# Fitting an antibody to a Streptomyces DUF5133 protein

Our target is a DUF5133 domain-containing protein from Streptomyces: MLSPHWYVVHELLSLLRSRERRAARSPLDSGARQARDDAAYTLCVLMGERSVAAAVEAAERHLARCRRAAPPGVATAPHRTR

Our starting binder is an antibody Fv: VH: QVQLVQSGAEVKKPGASVKVSCKGSGYNFTIFLIHWVRQAPGQRLEWIGEIFPLFGLIKYNQKFKGRVTLTVDISASTAYMELSSLRSEDTAVYYCAREQPGPTPFIAIWGQGTLVTVSS VL: DVVMTQSPLSLPVTPGEPASISCRSSQSLVDSGGYTFLNWYLQKPGQSPQLLIYGVSNRFSGVPDRFSGSGSGTDFTLKISRVEAEDVGVYYCMQSLHSPLTFGQGTKVEIK

The site is a helical patch carrying target Tyr41, Thr42, Val45 and Leu46, followed by a loop with Arg50 and Ser51. At the outset, the heavy chain covers the helix and reaches Arg50, while the light chain meets the loop.

Binder residues are marked heavy or light, and the others belong to the target. Numbering runs sequentially along each chain, without an antibody scheme. We compare each variant with the parent, the best design so far. Every structure and outcome is computed, so take each as a presumably sensible guess rather than a measurement.

## Heavy proline 101 to methionine

We begin in CDR-H3, where heavy Pro101 rests against target Tyr41. For binding, the swap to methionine is predicted to be about neutral, so we keep the parent. The binder shifts, but methionine still meets Tyr41, perhaps doing much the same job.

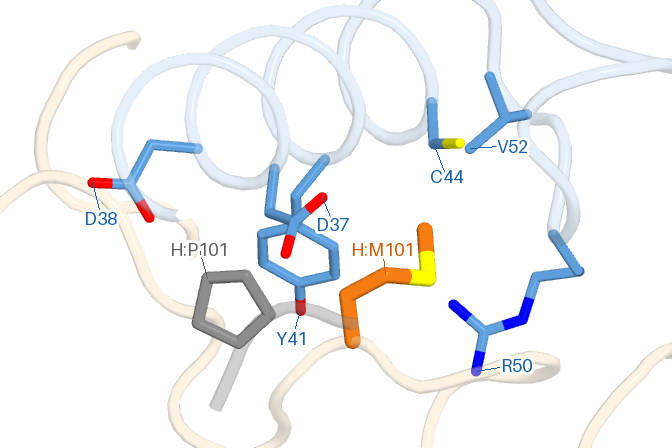
Heavy proline 101 to methionine near target Tyr41 and Arg50, with the old side chain gray, the new one orange and target residues blue. In every panel, a dashed line is a polar contact in that particular model; the description keeps to bonds found in a majority of the models.

## Heavy proline 103 to tryptophan

Heavy Pro103 has no lasting contact with the target. Compared with the parent, tryptophan here produces far looser predicted binding. No reliable pose emerges, possibly because the loop needs proline's rigidity or cannot accommodate so large a ring.

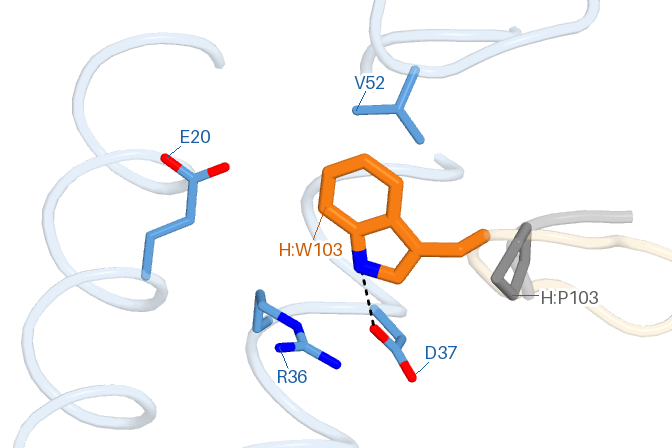
Heavy proline 103 to tryptophan, with target Asp37 and Val52.

## Heavy phenylalanine 52 to leucine

In CDR-H2, heavy Phe52 lies against target Val45. The binder carrying leucine shows a large loss of predicted affinity. It cannot be placed with confidence, which suggests that the broad aromatic face matters beyond simply being hydrophobic.

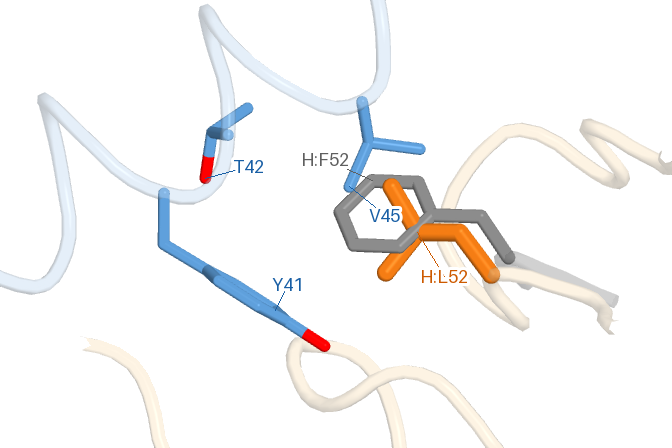
Heavy phenylalanine 52 to leucine, with target Tyr41, Thr42 and Val45.

## Heavy leucine 57 to asparagine

Heavy Leu57 also touches Val45. In the asparagine variant, the binder's modelled hold is stronger, and this becomes our parent. Asparagine keeps the contact and hydrogen-bonds to the Val45 backbone, while light Ser99 gains a hydrogen bond to Arg50. Those bonds may help, or a smaller side chain may simply fit better.

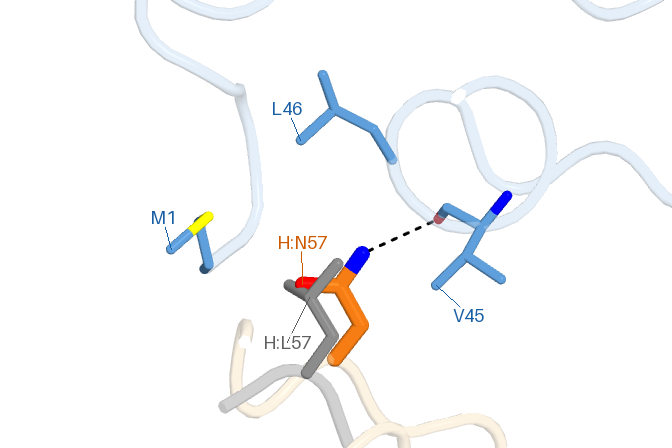
Heavy leucine 57 to asparagine, with target Val45 and Leu46.

## Heavy phenylalanine 55 to proline, proline 101 to tyrosine and glycine 102 to arginine; light leucine 97 to glutamine

Heavy Phe55 covers Thr42, Val45 and Leu46, and heavy Pro101 meets Tyr41. Heavy Gly102 only grazes Asp37, as light Leu97 does Arg50 and Ser51. Together, the swaps are predicted to destabilize the complex greatly. We get no dependable pose and cannot single out a culprit.

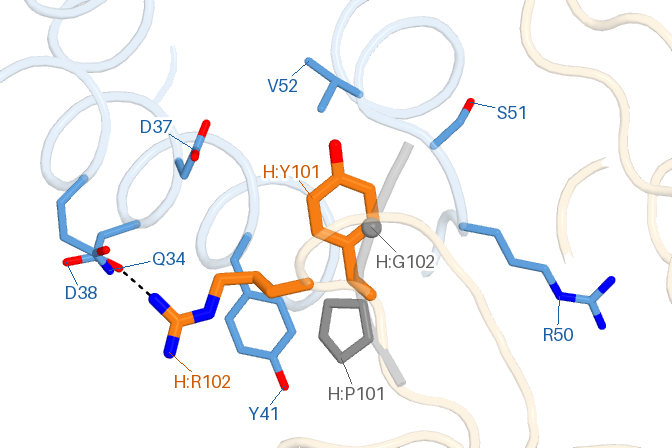
Heavy proline 101 to tyrosine and glycine 102 to arginine near target Asp37 and Tyr41, with the old binder laid onto the new pose.

## Heavy phenylalanine 32 to isoleucine

Heavy Phe32, in CDR-H1, just brushes Tyr41. With isoleucine introduced, predicted affinity falls sharply. The faint contact remains, and light Ser99 loses its bond to Arg50. That hardly explains so large a drop, though a branched side chain might disturb the loop's shape.

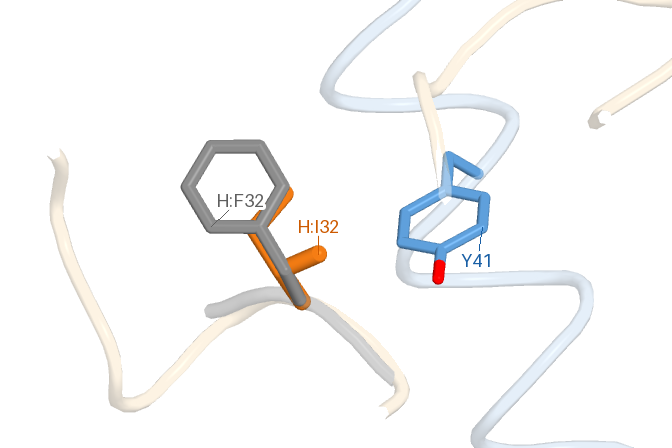
Heavy phenylalanine 32 to isoleucine, with target Tyr41.

## Heavy glutamate 99 to leucine

Heavy Glu99, in CDR-H3, sits against Tyr41 and hydrogen-bonds to it. For binding, leucine is predicted to be highly detrimental. It lies against Arg50 in a shifted pose, and heavy Leu33 loses both Tyr41 and Val45. Leucine's side chain cannot hydrogen-bond, so we have probably removed an anchor.

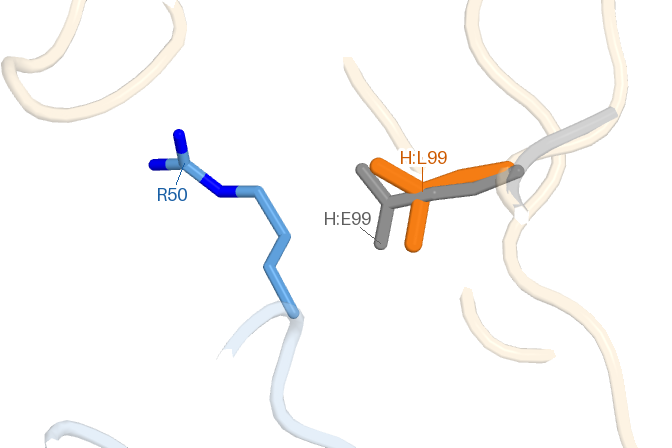
Heavy glutamate 99 to leucine near target Arg50, with the old binder laid onto the new pose.

## Heavy proline 105 to histidine

Further along CDR-H3, heavy Pro105 leans on Tyr41. Histidine produces tighter computed binding than the parent, and we carry it forward. It keeps Tyr41 and hydrogen-bonds to the Arg50 backbone, plausibly gripping helix and loop at once.

Arg50 also changes partners. It gains a salt bridge with heavy Glu99 and a bond to the light Ser96 backbone, while leaving heavy Glu50, light Ser99 and the like-charged heavy Lys59.

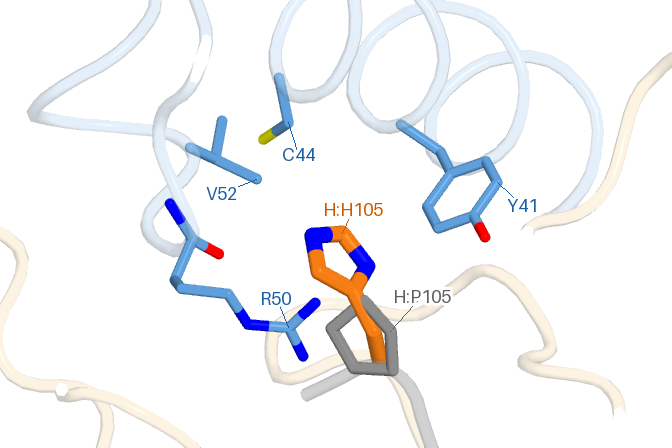
Heavy proline 105 to histidine, with target Tyr41 and Arg50.

## Heavy glutamate 99 to methionine

Heavy Glu99 now engages both Tyr41 and Arg50. Against the parent, the methionine variant shows a steep loss of expected affinity. Again the pose moves, the new side chain meets Arg50, and heavy Leu33 leaves Tyr41 and Val45. Length and flexibility apparently cannot replace the carboxylate.

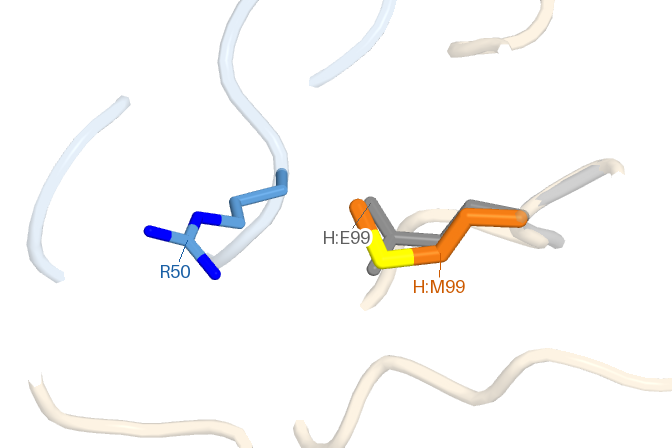
Heavy glutamate 99 to methionine near target Arg50, with the old binder laid onto the new pose.

## Heavy isoleucine 31 to tryptophan

Heavy Ile31, in CDR-H1, skims Tyr41. In the tryptophan variant, the predicted hold is weaker. The ring only grazes Tyr41 and Thr42. Despite some new contacts elsewhere, heavy Phe55 loses its packing with Thr42, as heavy Asn57 does with Val45, so the bulk may unsettle CDR-H2.

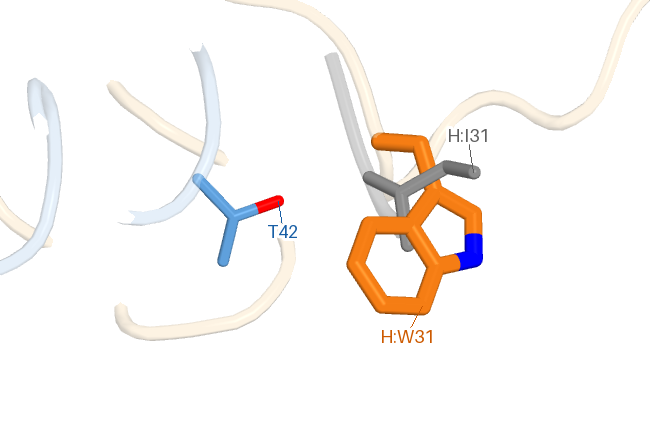
Heavy isoleucine 31 to tryptophan, with target Thr42.

## Heavy asparagine 57 to valine

Heavy Asn57 touches Val45 and bonds to its backbone. The swap to valine leaves the complex's predicted stability about unchanged, and asparagine stays. Valine keeps the packing without the hydrogen bond, so compact size may explain the earlier gain better than that bond does.

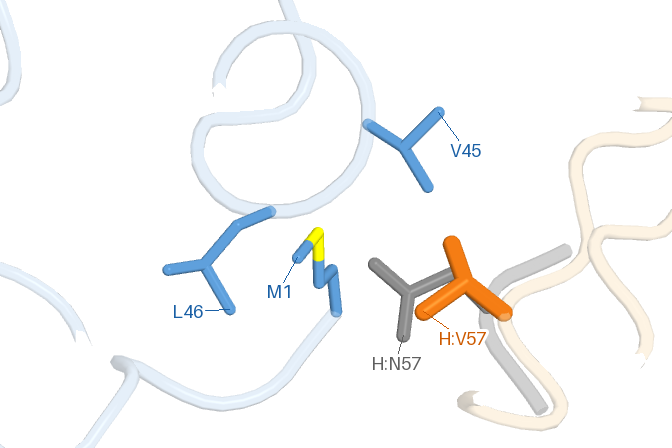
Heavy asparagine 57 to valine, with target Val45 and Leu46.

## Heavy histidine 105 to valine

Heavy His105 links Tyr41 and the Arg50 backbone. With valine in its place, computed affinity falls a long way. There is no trustworthy pose to inspect, but valine lacks both the ring and its hydrogen-bonding nitrogens, a likely cause.

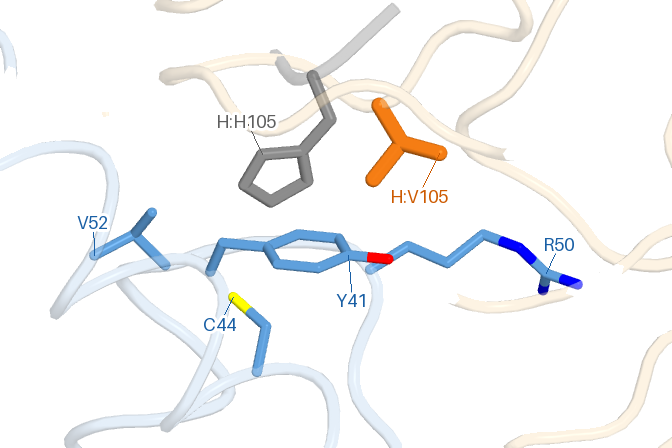
Heavy histidine 105 to valine, with target Tyr41 and Arg50.

## Light leucine 97 to glutamate

Light Leu97, in CDR-L3, makes glancing contact with Arg50 and Ser51. Glutamate is predicted to be severely detrimental to binding. The pose becomes uncertain, so contacts cannot tell us why. A nearby arginine seems no guarantee that an acid will help.

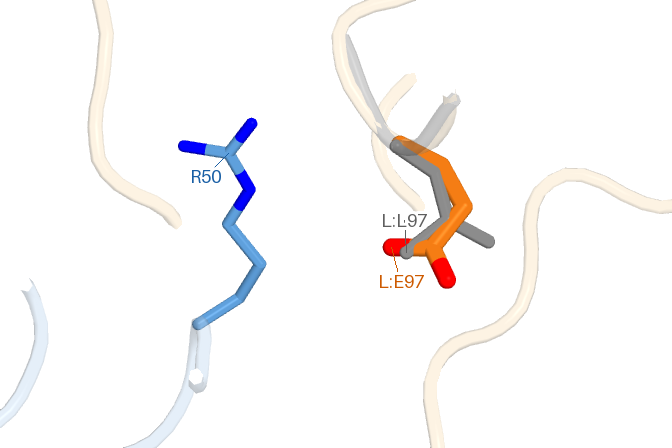
Light leucine 97 to glutamate near target Arg50, with the old binder laid onto the new pose.

## Heavy phenylalanine 55 to tyrosine

Heavy Phe55 rests on Thr42 and Leu46. Tyrosine produces roughly equivalent predicted binding, and the parent stands. It touches the same residues, suggesting that the ring does the work and the hydroxyl adds little.

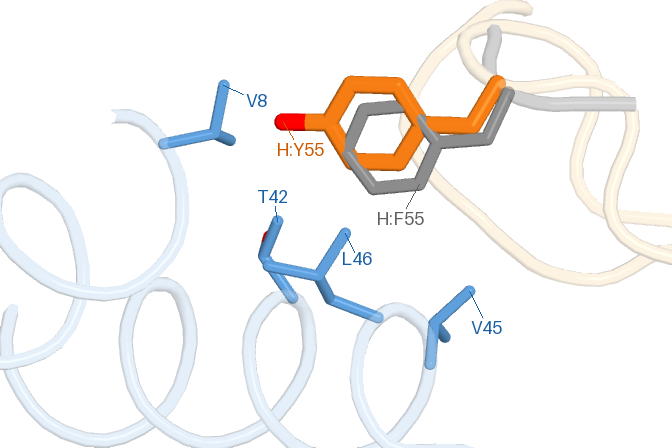
Heavy phenylalanine 55 to tyrosine, with target Thr42 and Leu46.

## Heavy isoleucine 31 to lysine, phenylalanine 32 to histidine and glycine 102 to serine; light serine 96 to asparagine

Heavy Ile31 and heavy Phe32 brush Tyr41, heavy Gly102 brushes Asp37, and the light Ser96 backbone bonds to Arg50. The binder carrying all four swaps shows a gain in predicted affinity and becomes the parent.

The new residues only graze those same partners. Arg50 trades its bonds to heavy Glu99 and light position 96 for heavy Glu50 and light Ser99, coming close to heavy Lys59 again. These contacts offer no clear explanation, and no single swap can take the credit.

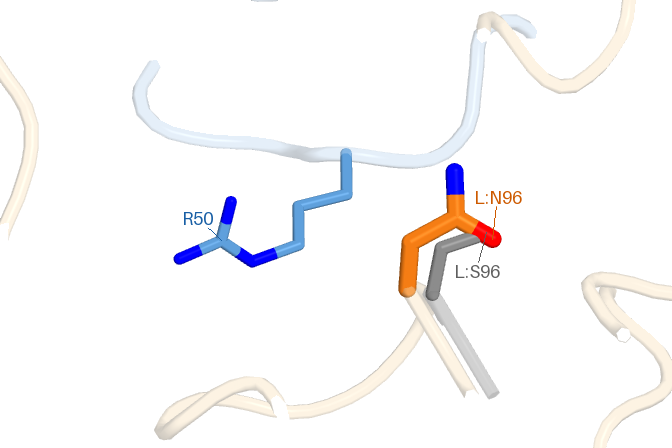
Light serine 96 to asparagine, with target Arg50.

## Heavy lysine 59 to serine, proline 101 to asparagine and proline 103 to histidine; light leucine 101 to glutamate

Heavy Lys59 touches Gly48 and bonds to its backbone, and heavy Pro101 now spans Asp37, Asp38 and Tyr41. Heavy Pro103 skims Asp37 and Val52, while light Leu101 lies against Arg50. This combination strongly destabilizes the modelled complex.

Heavy Asn101 keeps Tyr41 and bonds to Asp38, heavy His103 grazes Arg50, and light Glu101 forms a salt bridge with it. But heavy Ser59 has no steady partner, and packing is lost at Tyr41, Val45 and Ser51 elsewhere in the interface. The new polar contacts may not repay those losses.

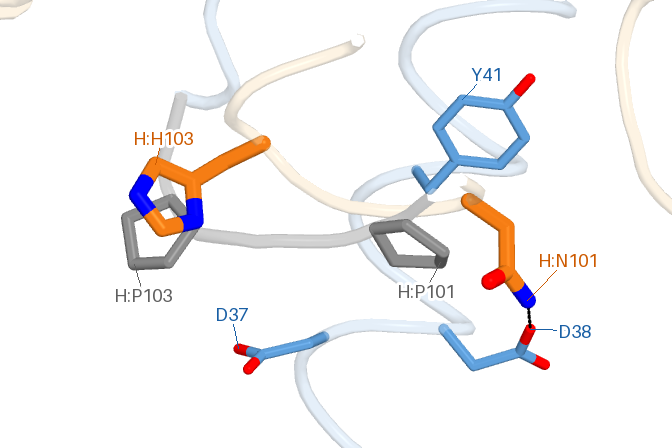
Heavy proline 101 to asparagine and proline 103 to histidine, with target Asp37, Asp38 and Tyr41.

## Heavy leucine 33 to isoleucine and proline 101 to glycine; light phenylalanine 37 to leucine and leucine 101 to methionine

Heavy Leu33 contacts Tyr41 and Val45, with its backbone bonded to Tyr41. Heavy Pro101 covers Asp37, Asp38 and Tyr41, light Phe37 meets Ser51, and light Leu101 meets Arg50. In this variant, the predicted hold is far weaker.

Heavy Ile33 preserves its contacts, but heavy Gly101 scarcely reaches Tyr41, light Leu37 moves to Arg50, and light Met101 has no stable contact. The pose shifts and heavy Asn57 releases Val45. Lost packing and a floppier loop could both contribute, though we cannot separate the swaps.

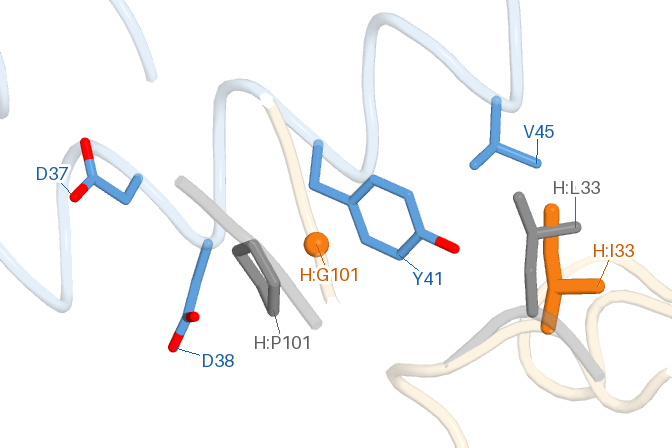
Heavy leucine 33 to isoleucine and proline 101 to glycine, with target Asp37, Asp38, Tyr41 and Val45.

## What this target wants

Our best design is the last parent: VH: QVQLVQSGAEVKKPGASVKVSCKGSGYNFTKHLIHWVRQAPGQRLEWIGEIFPLFGNIKYNQKFKGRVTLTVDISASTAYMELSSLRSEDTAVYYCAREQPSPTHFIAIWGQGTLVTVSS VL: DVVMTQSPLSLPVTPGEPASISCRSSQSLVDSGGYTFLNWYLQKPGQSPQLLIYGVSNRFSGVPDRFSGSGSGTDFTLKISRVEAEDVGVYYCMQNLHSPLTFGQGTKVEIK

It carries heavy leucine 57 to asparagine, heavy proline 105 to histidine, and the group of heavy Lys31, heavy His32, heavy Ser102 and light Asn96. It is predicted to bind far better than the start, with a confidently modelled interface.

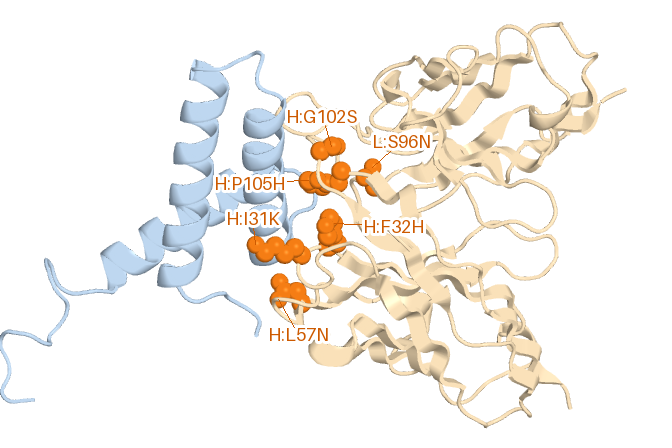
The final complex, with the target pale blue, the binder pale orange and side chains that differ from the start as orange spheres.

The predictions favor surrounding target Tyr41 with heavy Leu33, a hydrogen-bonding glutamate at heavy 99, proline at heavy 101 (where methionine is tolerated in the starting design), and a histidine at heavy 105 that also reaches the Arg50 backbone. Over Thr42, Val45 and Leu46, they favor aromatic rings at heavy 52 and 55 and a compact residue at heavy 57. Along the target loop, heavy Lys59 holds Gly48, light Asp31 and light Phe37 meet Ser51, and Arg50 sits among heavy Glu50, light Ser99 and light Leu101.

The predictions argue against hydrophobic replacements at heavy 99, tryptophan at heavy 31 or 103, aliphatic substitutes for the rings at heavy 32, 52 and 105, and glutamate at light 97. Overall, they favor preserving the fit around Tyr41 and Val45 over adding charge pairs, and treating even residues with little target contact with care.